# Designing a nanobody against ribosome-binding factor A

The chosen site on ribosome-binding factor A from Bacillota posed a mixed chemical problem. Its helices and loops set lysines and arginines among aromatic, aliphatic and acidic side chains, so a binder had to bury nonpolar surface while accommodating charges that cost energy to remove from water.

Target sequence: MNIERVNSELQKRITDILRNDINDPRMDSLGIITIMEVQASSDLDNCKVYISVYGGEAKGNDAIKILQSMSNYIRKLLFERMKIRKVPFLTFHLDNTLDYVSKISSLIDETNKNKK

Starting nanobody (VHH): DVQLVESGGGLVQPGGSLRLSCAYSGSISGIFAVDWYRQAPGKERELVAGIVFYYGGGADSTNYADSVKGRFTISRDSAKNTVYLQMNSLKPEDTAVYYCNADQFVGPYFKKYWGQGTQVTVSS

A model of the two together, with the target as the first chain:
Amino acid sequence: MNIERVNSELQKRITDILRNDINDPRMDSLGIITIMEVQASSDLDNCKVYISVYGGEAKGNDAIKILQSMSNYIRKLLFERMKIRKVPFLTFHLDNTLDYVSKISSLIDETNKNKK
Amino acid sequence: DVQLVESGGGLVQPGGSLRLSCAYSGSISGIFAVDWYRQAPGKERELVAGIVFYYGGGADSTNYADSVKGRFTISRDSAKNTVYLQMNSLKPEDTAVYYCNADQFVGPYFKKYWGQGTQVTVSS
């Protein structure tokens, strides 16, 4: 089994599901959600999903709680669409590295513009 | 093993109400969703209402077929391991056998269970 192909496919499918197939009003508070990385275990029992959340009203930990509450529904959709026998349990984790770098760079630029 | 038992069906006049129950028992850990389906004679089985269990302390997520919105309400009582379908303003078109269906994850494995069904008849 090629875990890198599995991770790539899971990332693609979960991205599509979050964008197109969740009608829960709690999703409205999350802003822009980007899946940065997916790491399934070799036995496919568990899968870590690293996300970036930008522009929403929910704070990072609150966003994780909302997504985690939907994990079994997301897994059902994965089961139906990927036609796989095993669907790993999903845990969602924040990865704000790119957002922090972009925000810090913008703040540095704003500070430099304001100096004499 | 999970067993589902539907109850609460019967004969009712148009405009009347019934409450269906779907009791689930056995190895129920990991059940996360229950749906009600119905099948009228000569027709395909169709989804009526669904409930997805929210374990984070908030409200469960519910959905309804367009034909029953505003008339039917799905709910659950987790202490009784039972999902209810409150059916108000019943019409002859609602006559069908109603089935509950439960979704479960046991570790990474998805499982689906069906009840035997309960007859609802709305006389014209």
């Amino acid at each position: 089994m090629n875990i890198e192909r599995v991770n790539s496919e899971l990332q693609k499918r979960i991205t599509d599901i979050l964008r197109n197939d969740i009608n829960d009003p709690r999703m409205d508070s999350l802003g822009i959600i980007t899946i940065m990385e997916v790491q399934a275990s070799s036995d496919l029992d568990n899968c870590k999903v690293y996300i970036s959340v930008y522009g929403g009203e929910a704070k990072g930990n609150d966003a994780i709680k909302i997504l985690q509450s939907m994990s079994n529904y997301i897994r059902k959709l994965l089961f139906e669409r990927m036609k796989i026998r095993k669907v790993p349990f999903l845990t969602f984790h924040l990865d704000n590295t790119l957002d922090y770098v972009s925000k810090i760079s913008s703040l540095i630029d704003e500070t430099n513009k304001n100096k004499k | 093993d999970v067993q589902l038992v539907e109850s609460g069906g019967g004969l009712v006049q148009p405009g009347g109400s019934l409450r269906l129950s779907c009791a689930y028992s056995g190895s129920i850990s990991g059940i996360f969703a229950v749906d009600w389906y119905r099948q009228a004679p000569g027709k395909e089985r169709e989804l009526v209402a669904g409930i997805v269990f929210y374990y984070g302390g908030g409200a469960d997520s519910t959905n309804y077929a367009d034909s029953v919105k505003g008339r039917f309400t799905i709910s659950r009582d987790s202490a009784k391991n039972t999902v209810y379908l409150q059916m108000n303003s019943l019409k002859p078109e609602d006559t069908a056998v109603y089935y509950c269906n439960a979704d479960q994850f046991v570790g990474p494995y998805f499982k689906k269970y069906w009840g035997q069904g309960t007859q609802v008849t709305v006389s014209s």

Residues are numbered sequentially along each chain, not by an antibody scheme. Every structure here, and every gain, loss or absence of change, was computed rather than measured. Each round was compared with the reference, the best design up to that point, and all substitutions were in the binder.

## 1. D103L

Asp103 in CDR3 lay against target Lys76 and formed a salt bridge with it. Once D103L was introduced, the predicted interaction weakened greatly, and the starting design remained the reference. The variant could not be placed reliably on the target. Leucine is close to aspartate in size but uncharged, so the lost ion pair was the likely cause.

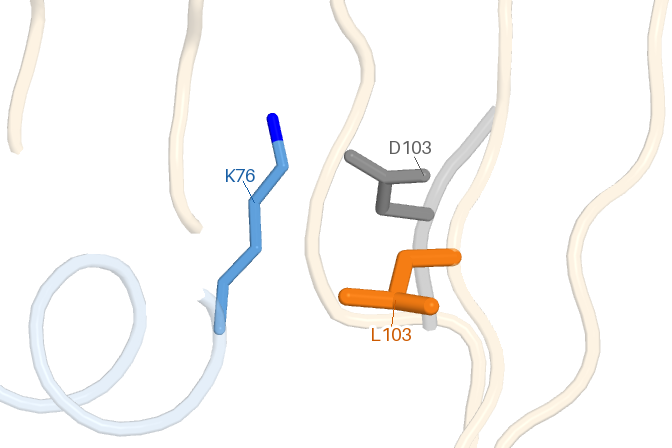
D103L beside target Lys76, with the old side chain in gray, the new one in orange and target residues in blue. Only one of the repeated predictions is pictured each time, with dashes for its possible hydrogen bonds; the description keeps to bonds found in a majority of the models.

## 2. P108T

Pro108 in CDR3 rested on target Lys86 and made a backbone-to-backbone hydrogen bond with target Val87. Bearing P108T, the binder was predicted to bind more strongly, and it became the reference. Thr108 kept both interactions and added packing against target Asp45, Val87 and Phe89. Its methyl and hydroxyl groups probably suited this partly nonpolar, partly polar patch.

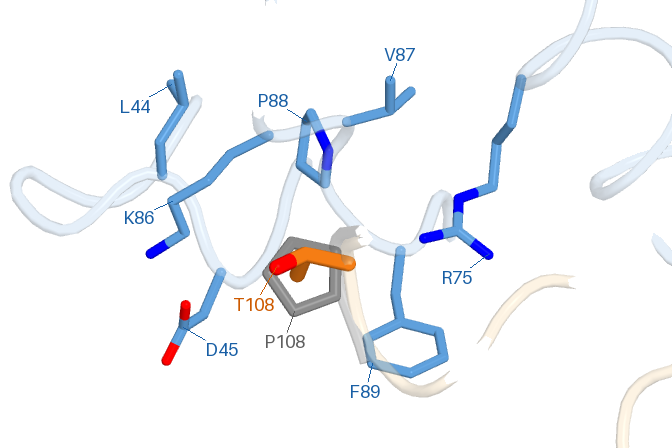
P108T among target Leu44, Asp45, Arg75, Lys86, Val87, Pro88 and Phe89.

## 3. F105Y + Y109E

In CDR3, Phe105 sat among target Asn72, Arg75, Lys76 and Val87, while Tyr109 lay against target Arg85 and Lys86. There was reason to expect that F105Y + Y109E made binding much weaker, and both were dropped. No dependable binding mode emerged. The added hydroxyl may have crowded position 105, or glutamate may have replaced the ring at 109 poorly despite its basic neighbors; the two effects could not be separated.

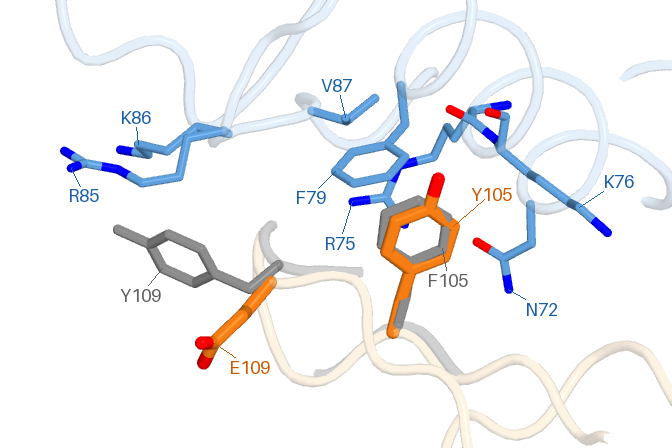
F105Y + Y109E laid onto the earlier pose, near target Asn72, Arg75, Lys76, Arg85, Lys86 and Val87.

## 4. Y54L

Tyr54 in CDR2 contacted target Arg26 and Ser69. Under Y54L, predicted binding was worse, so tyrosine stayed. Leu54 touched target Met70 instead of either earlier partner. A flat ring with a polar tip probably matched the arginine and serine better than a branched hydrocarbon did.

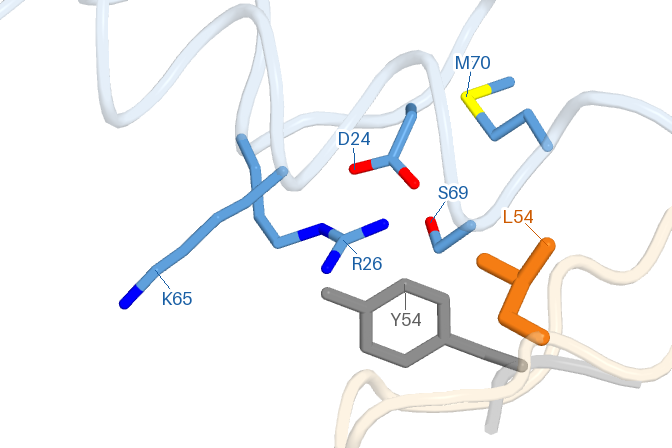
Y54L with target Asp24, Arg26, Lys65, Ser69 and Met70.

## 5. T108E + Y109Q

Thr108 held its backbone bond to target Val87 and touched Asp45, Lys86 and Phe89, while binder Tyr109 covered target Arg85 and Lys86. Once T108E + Y109Q was introduced, the modelled interaction weakened sharply, and the reference stood. The binder adopted a different pose, in which Gln109 had no stable contact. Glu108 formed a salt bridge with target Lys86 but also approached target Asp43 and Asp45. Repulsion and lost packing may both have outweighed the new ion pair.

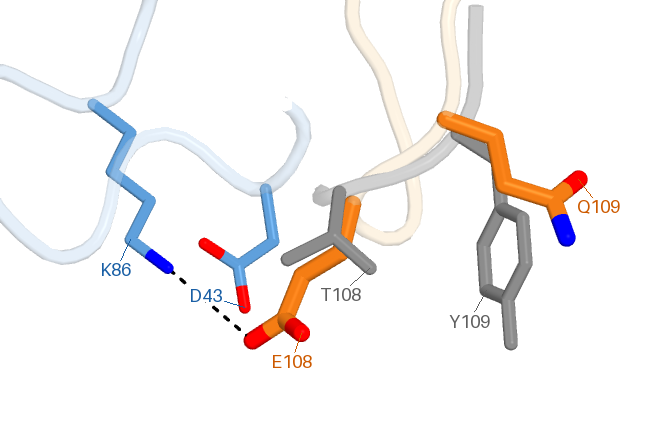
T108E + Y109Q near target Asp43 and Lys86, with the old binder laid onto the new pose.

## 6. F110L

Phe110 in CDR3 packed against target Lys76 and Phe79. Bearing F110L, the binder was predicted to bind far less strongly, and the substitution was discarded. Leu110 retained Phe79 but lost Lys76, and binder Tyr54 traded target Arg26 and Ser69 for Met70. The broad ring was probably needed to span both the lysine chain and the target's aromatic side chain.

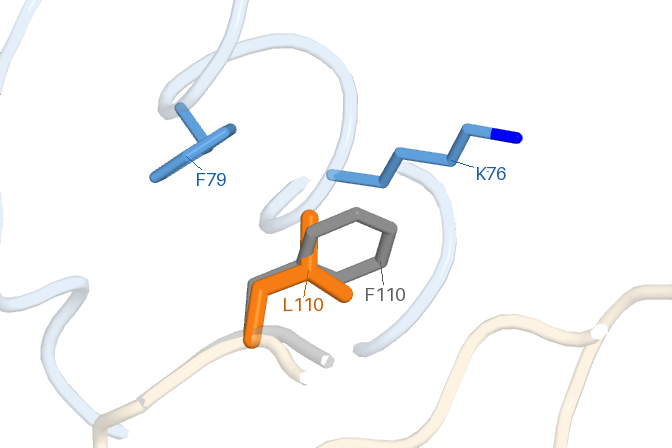
F110L with target Lys76 and Phe79.

## 7. F32M + Y109G

Phe32 in CDR1 touched target Asn72, Tyr73 and Lys76, and Tyr109 in CDR3 touched target Arg85 and Lys86. There was reason to expect that F32M + Y109G made binding much weaker, so neither was kept. The binder's position became uncertain. Two rigid rings had given way to a flexible chain and a bare backbone, and either loss could have been responsible.

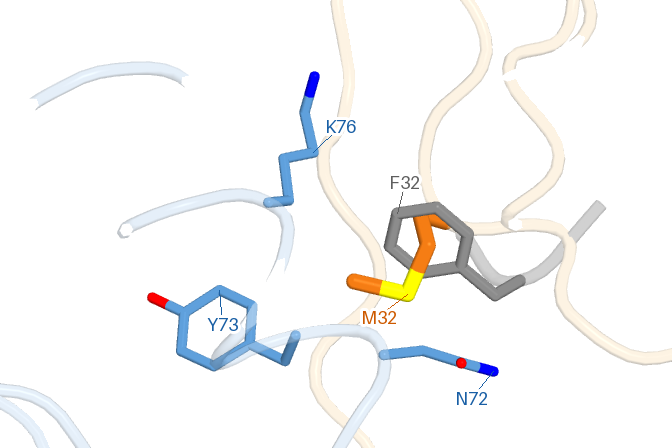
F32M with target Asn72, Tyr73 and Lys76.

## 8. V52T

Val52 in CDR2 rested on target Tyr73. Under V52T, computed binding was worse, and valine was retained. Thr52 only grazed Tyr73, and binder Phe32 lost its contact with the same ring. Threonine has nearly the shape of valine but exchanges a methyl for a hydroxyl, which suggested that this spot favored a nonpolar partner.

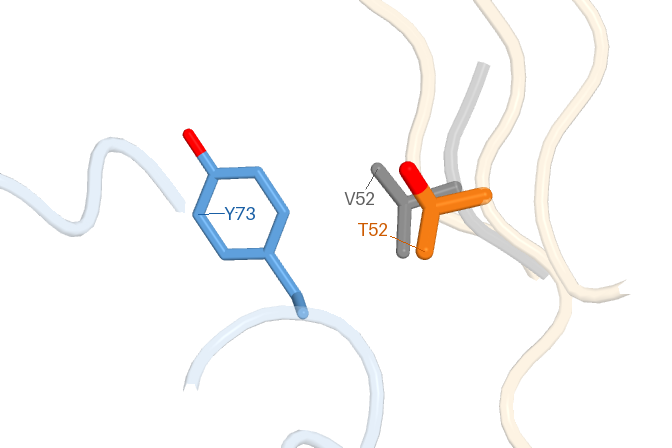
V52T beside target Tyr73.

## 9. D103H

Binder Asp103 supplied the counter-charge to target Lys76. Once D103H was introduced, the predicted interaction weakened greatly, leaving the reference unchanged. The complex had no well-defined arrangement. Histidine can form hydrogen bonds but offers no negative charge, so polarity alone appeared insufficient.

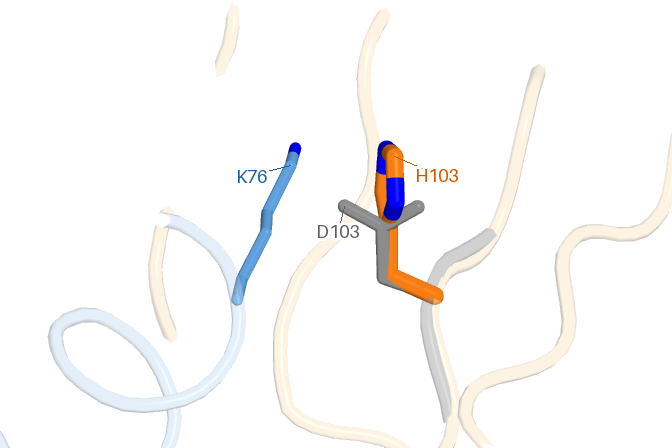
D103H laid onto the earlier pose, beside target Lys76.

## 10. F105L

Binder Phe105 linked target Asn72, Arg75 and Lys76 on a helix with Val87 in a loop. Bearing F105L, the binder was expected to bind far less strongly, and phenylalanine stayed. No trustworthy placement was found. Leucine preserved nonpolar character, so the size and flat shape of the ring probably mattered here.

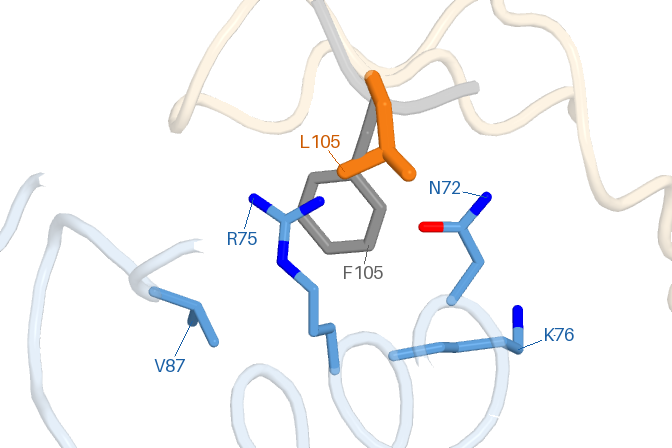
F105L with target Asn72, Arg75, Lys76 and Val87.

## 11. G107E + K112L

In CDR3, the backbone of Gly107 hydrogen-bonded to target Arg75, and Lys112 sat near the like-charged target Lys76. There was reason to expect that G107E + K112L made binding much weaker, and the pair was set aside. The variant lacked a reliable pose, even though it removed an apparent repulsion. The earlier contacts did not reveal which substitution was responsible.

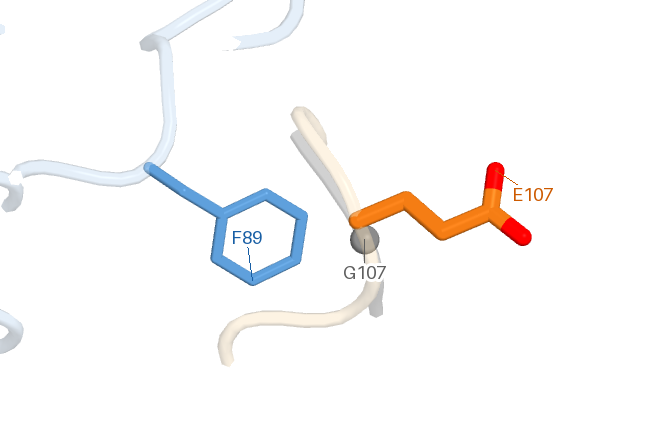
G107E laid onto the earlier pose, near target Phe89.

## 12. Y109W

Binder Tyr109 lay along target Arg85 and Lys86. Under Y109W, predicted binding was worse, so tyrosine remained. Trp109 packed against the same two residues, and the contacts did not explain the decline. The larger ring may simply have fitted less well.

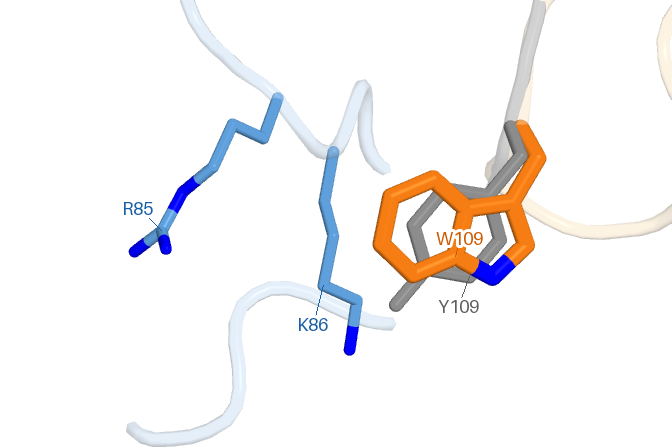
Y109W with target Arg85 and Lys86.

## 13. D103V

The carboxylate of binder Asp103 paired with target Lys76. Once D103V was introduced, the computed interaction weakened severely, and aspartate was kept. Again the binder could not be positioned with confidence. Leucine, histidine and valine differ in shape and polarity, so their shared lack of negative charge was the simplest explanation.

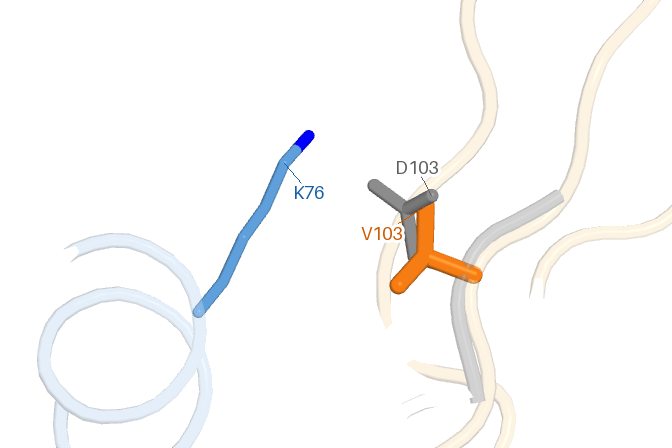
D103V laid onto the earlier pose, beside target Lys76.

## 14. F110I

Binder Phe110 spanned target Lys76 and Phe79. Bearing F110I, the binder was predicted to bind far less strongly, and the reference held. No convincing bound arrangement resulted. Together with F110L, this suggested that a smaller aliphatic side chain could not replace the aromatic face.

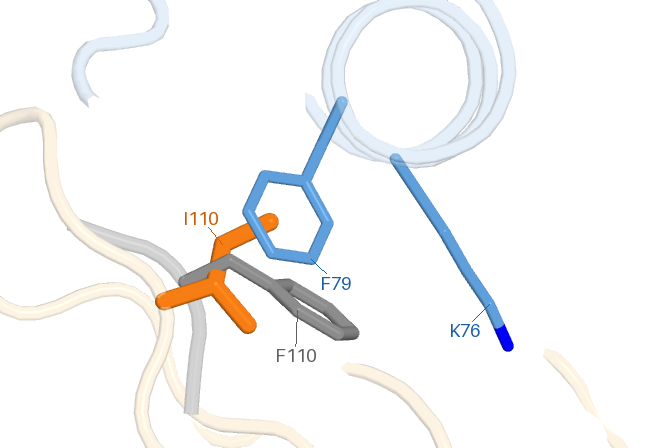
F110I with target Lys76 and Phe79.

## 15. I28T + G58L

Ile28 in CDR1 had no persistent target contact, and Gly58 in CDR2 only brushed target Arg26. There was reason to expect that I28T + G58L made binding stronger, and both entered the reference. Thr28 still made no stable contact, whereas Leu58 packed against target Lys65 and Ile66. Binder Tyr54 also gained a hydrogen bond to target Asp24 and a contact with Met70. The added nonpolar surface at 58 was a plausible cause, but neither substitution was tested alone.

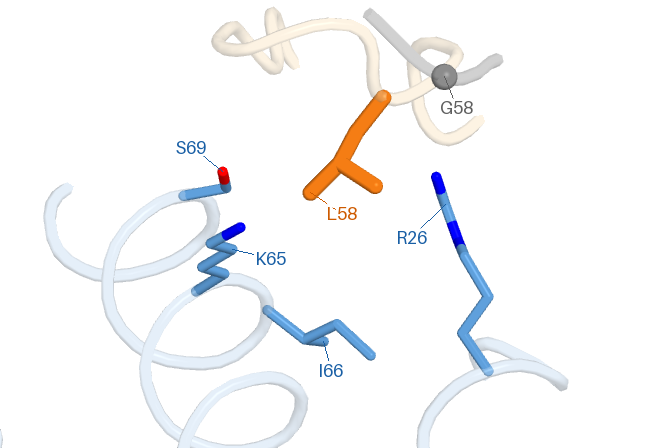
G58L with target Arg26, Lys65, Ile66 and Ser69.

## 16. Y55T

Tyr55 in CDR2 made only marginal contact with target Ser69. Under Y55T, predicted binding was better, and the substitution was carried forward. Thr55 formed a backbone-to-backbone hydrogen bond with Ser69, while binder Tyr54 gained packing on target Asp24 and binder Leu58 on Ser69. The smaller side chain probably let the loop settle closer to the helix.

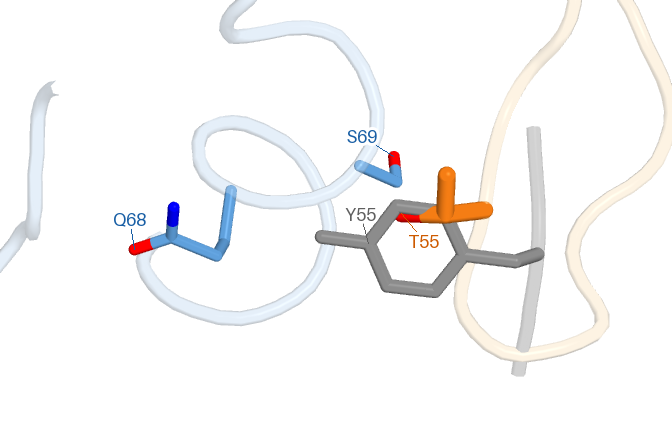
Y55T with target Gln68 and Ser69.

## 17. G107E

Binder Gly107 contacted target Arg75 through a backbone hydrogen bond. Once G107E was introduced, the predicted interaction persisted essentially unaltered, and the reference kept glycine. Glu107 preserved that bond and added contact with target Phe89, with no clear benefit. This cast suspicion on K112L in round 11, although the reference had changed since then and K112L was never tested alone.

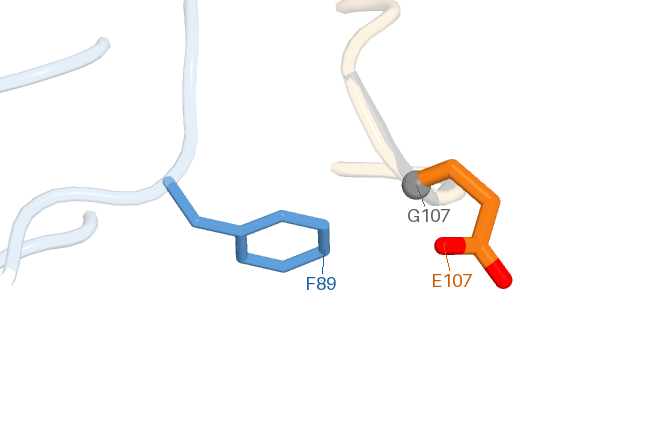
G107E beside target Phe89.

## What the target wants from a binder

The best design came from round 16 and carried I28T + Y55T + G58L + P108T. It had a confidently modelled interface and was predicted to bind far better than the starting design.

Final sequence: DVQLVESGGGLVQPGGSLRLSCAYSGSTSGIFAVDWYRQAPGKERELVAGIVFYTGGLADSTNYADSVKGRFTISRDSAKNTVYLQMNSLKPEDTAVYYCNADQFVGTYFKKYWGQGTQVTVSS

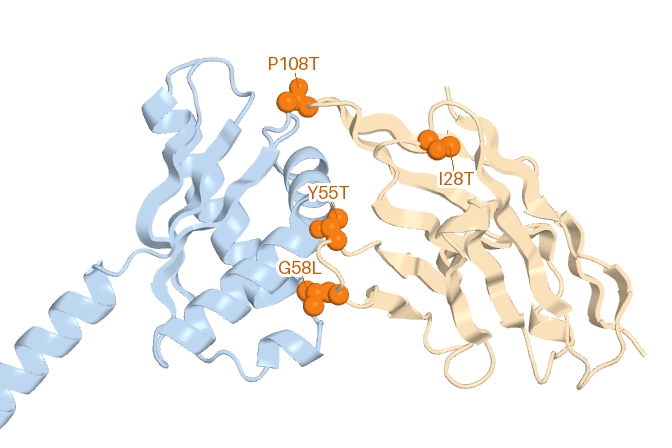
The final complex, with the target in pale blue, the binder in pale orange and side chains that differ from the start as orange spheres.

The predictions favor surrounding target Lys76 with one acidic side chain, binder Asp103, and the rings of binder Phe32, Phe105 and Phe110. The evidence is firmest at 103, 105 and 110, where every single substitution caused a large predicted loss. Further along CDR3, they favor compact Thr108, bonded through its backbone to target Val87, and tyrosine rather than tryptophan at 109, against target Arg85 and Lys86. Position 107 accepted glycine or glutamate in the final design while keeping its backbone bond to target Arg75.

In CDR2, the predictions favor nonpolar Val52 on target Tyr73, Tyr54 reaching target Asp24, Arg26, Ser69 and Met70, and a small residue such as threonine at 55. Leu58, against target Ile66 and Ser69, also appears useful, although it arrived together with Thr28.

They argue against removing the charge at 103, exchanging the rings at 54, 105 or 110 for aliphatic chains, and making 52 polar. Paired substitutions also counsel caution about placing acids at 108 or 109 merely because basic residues are near, and about removing binder Lys112 merely because it looks repulsive.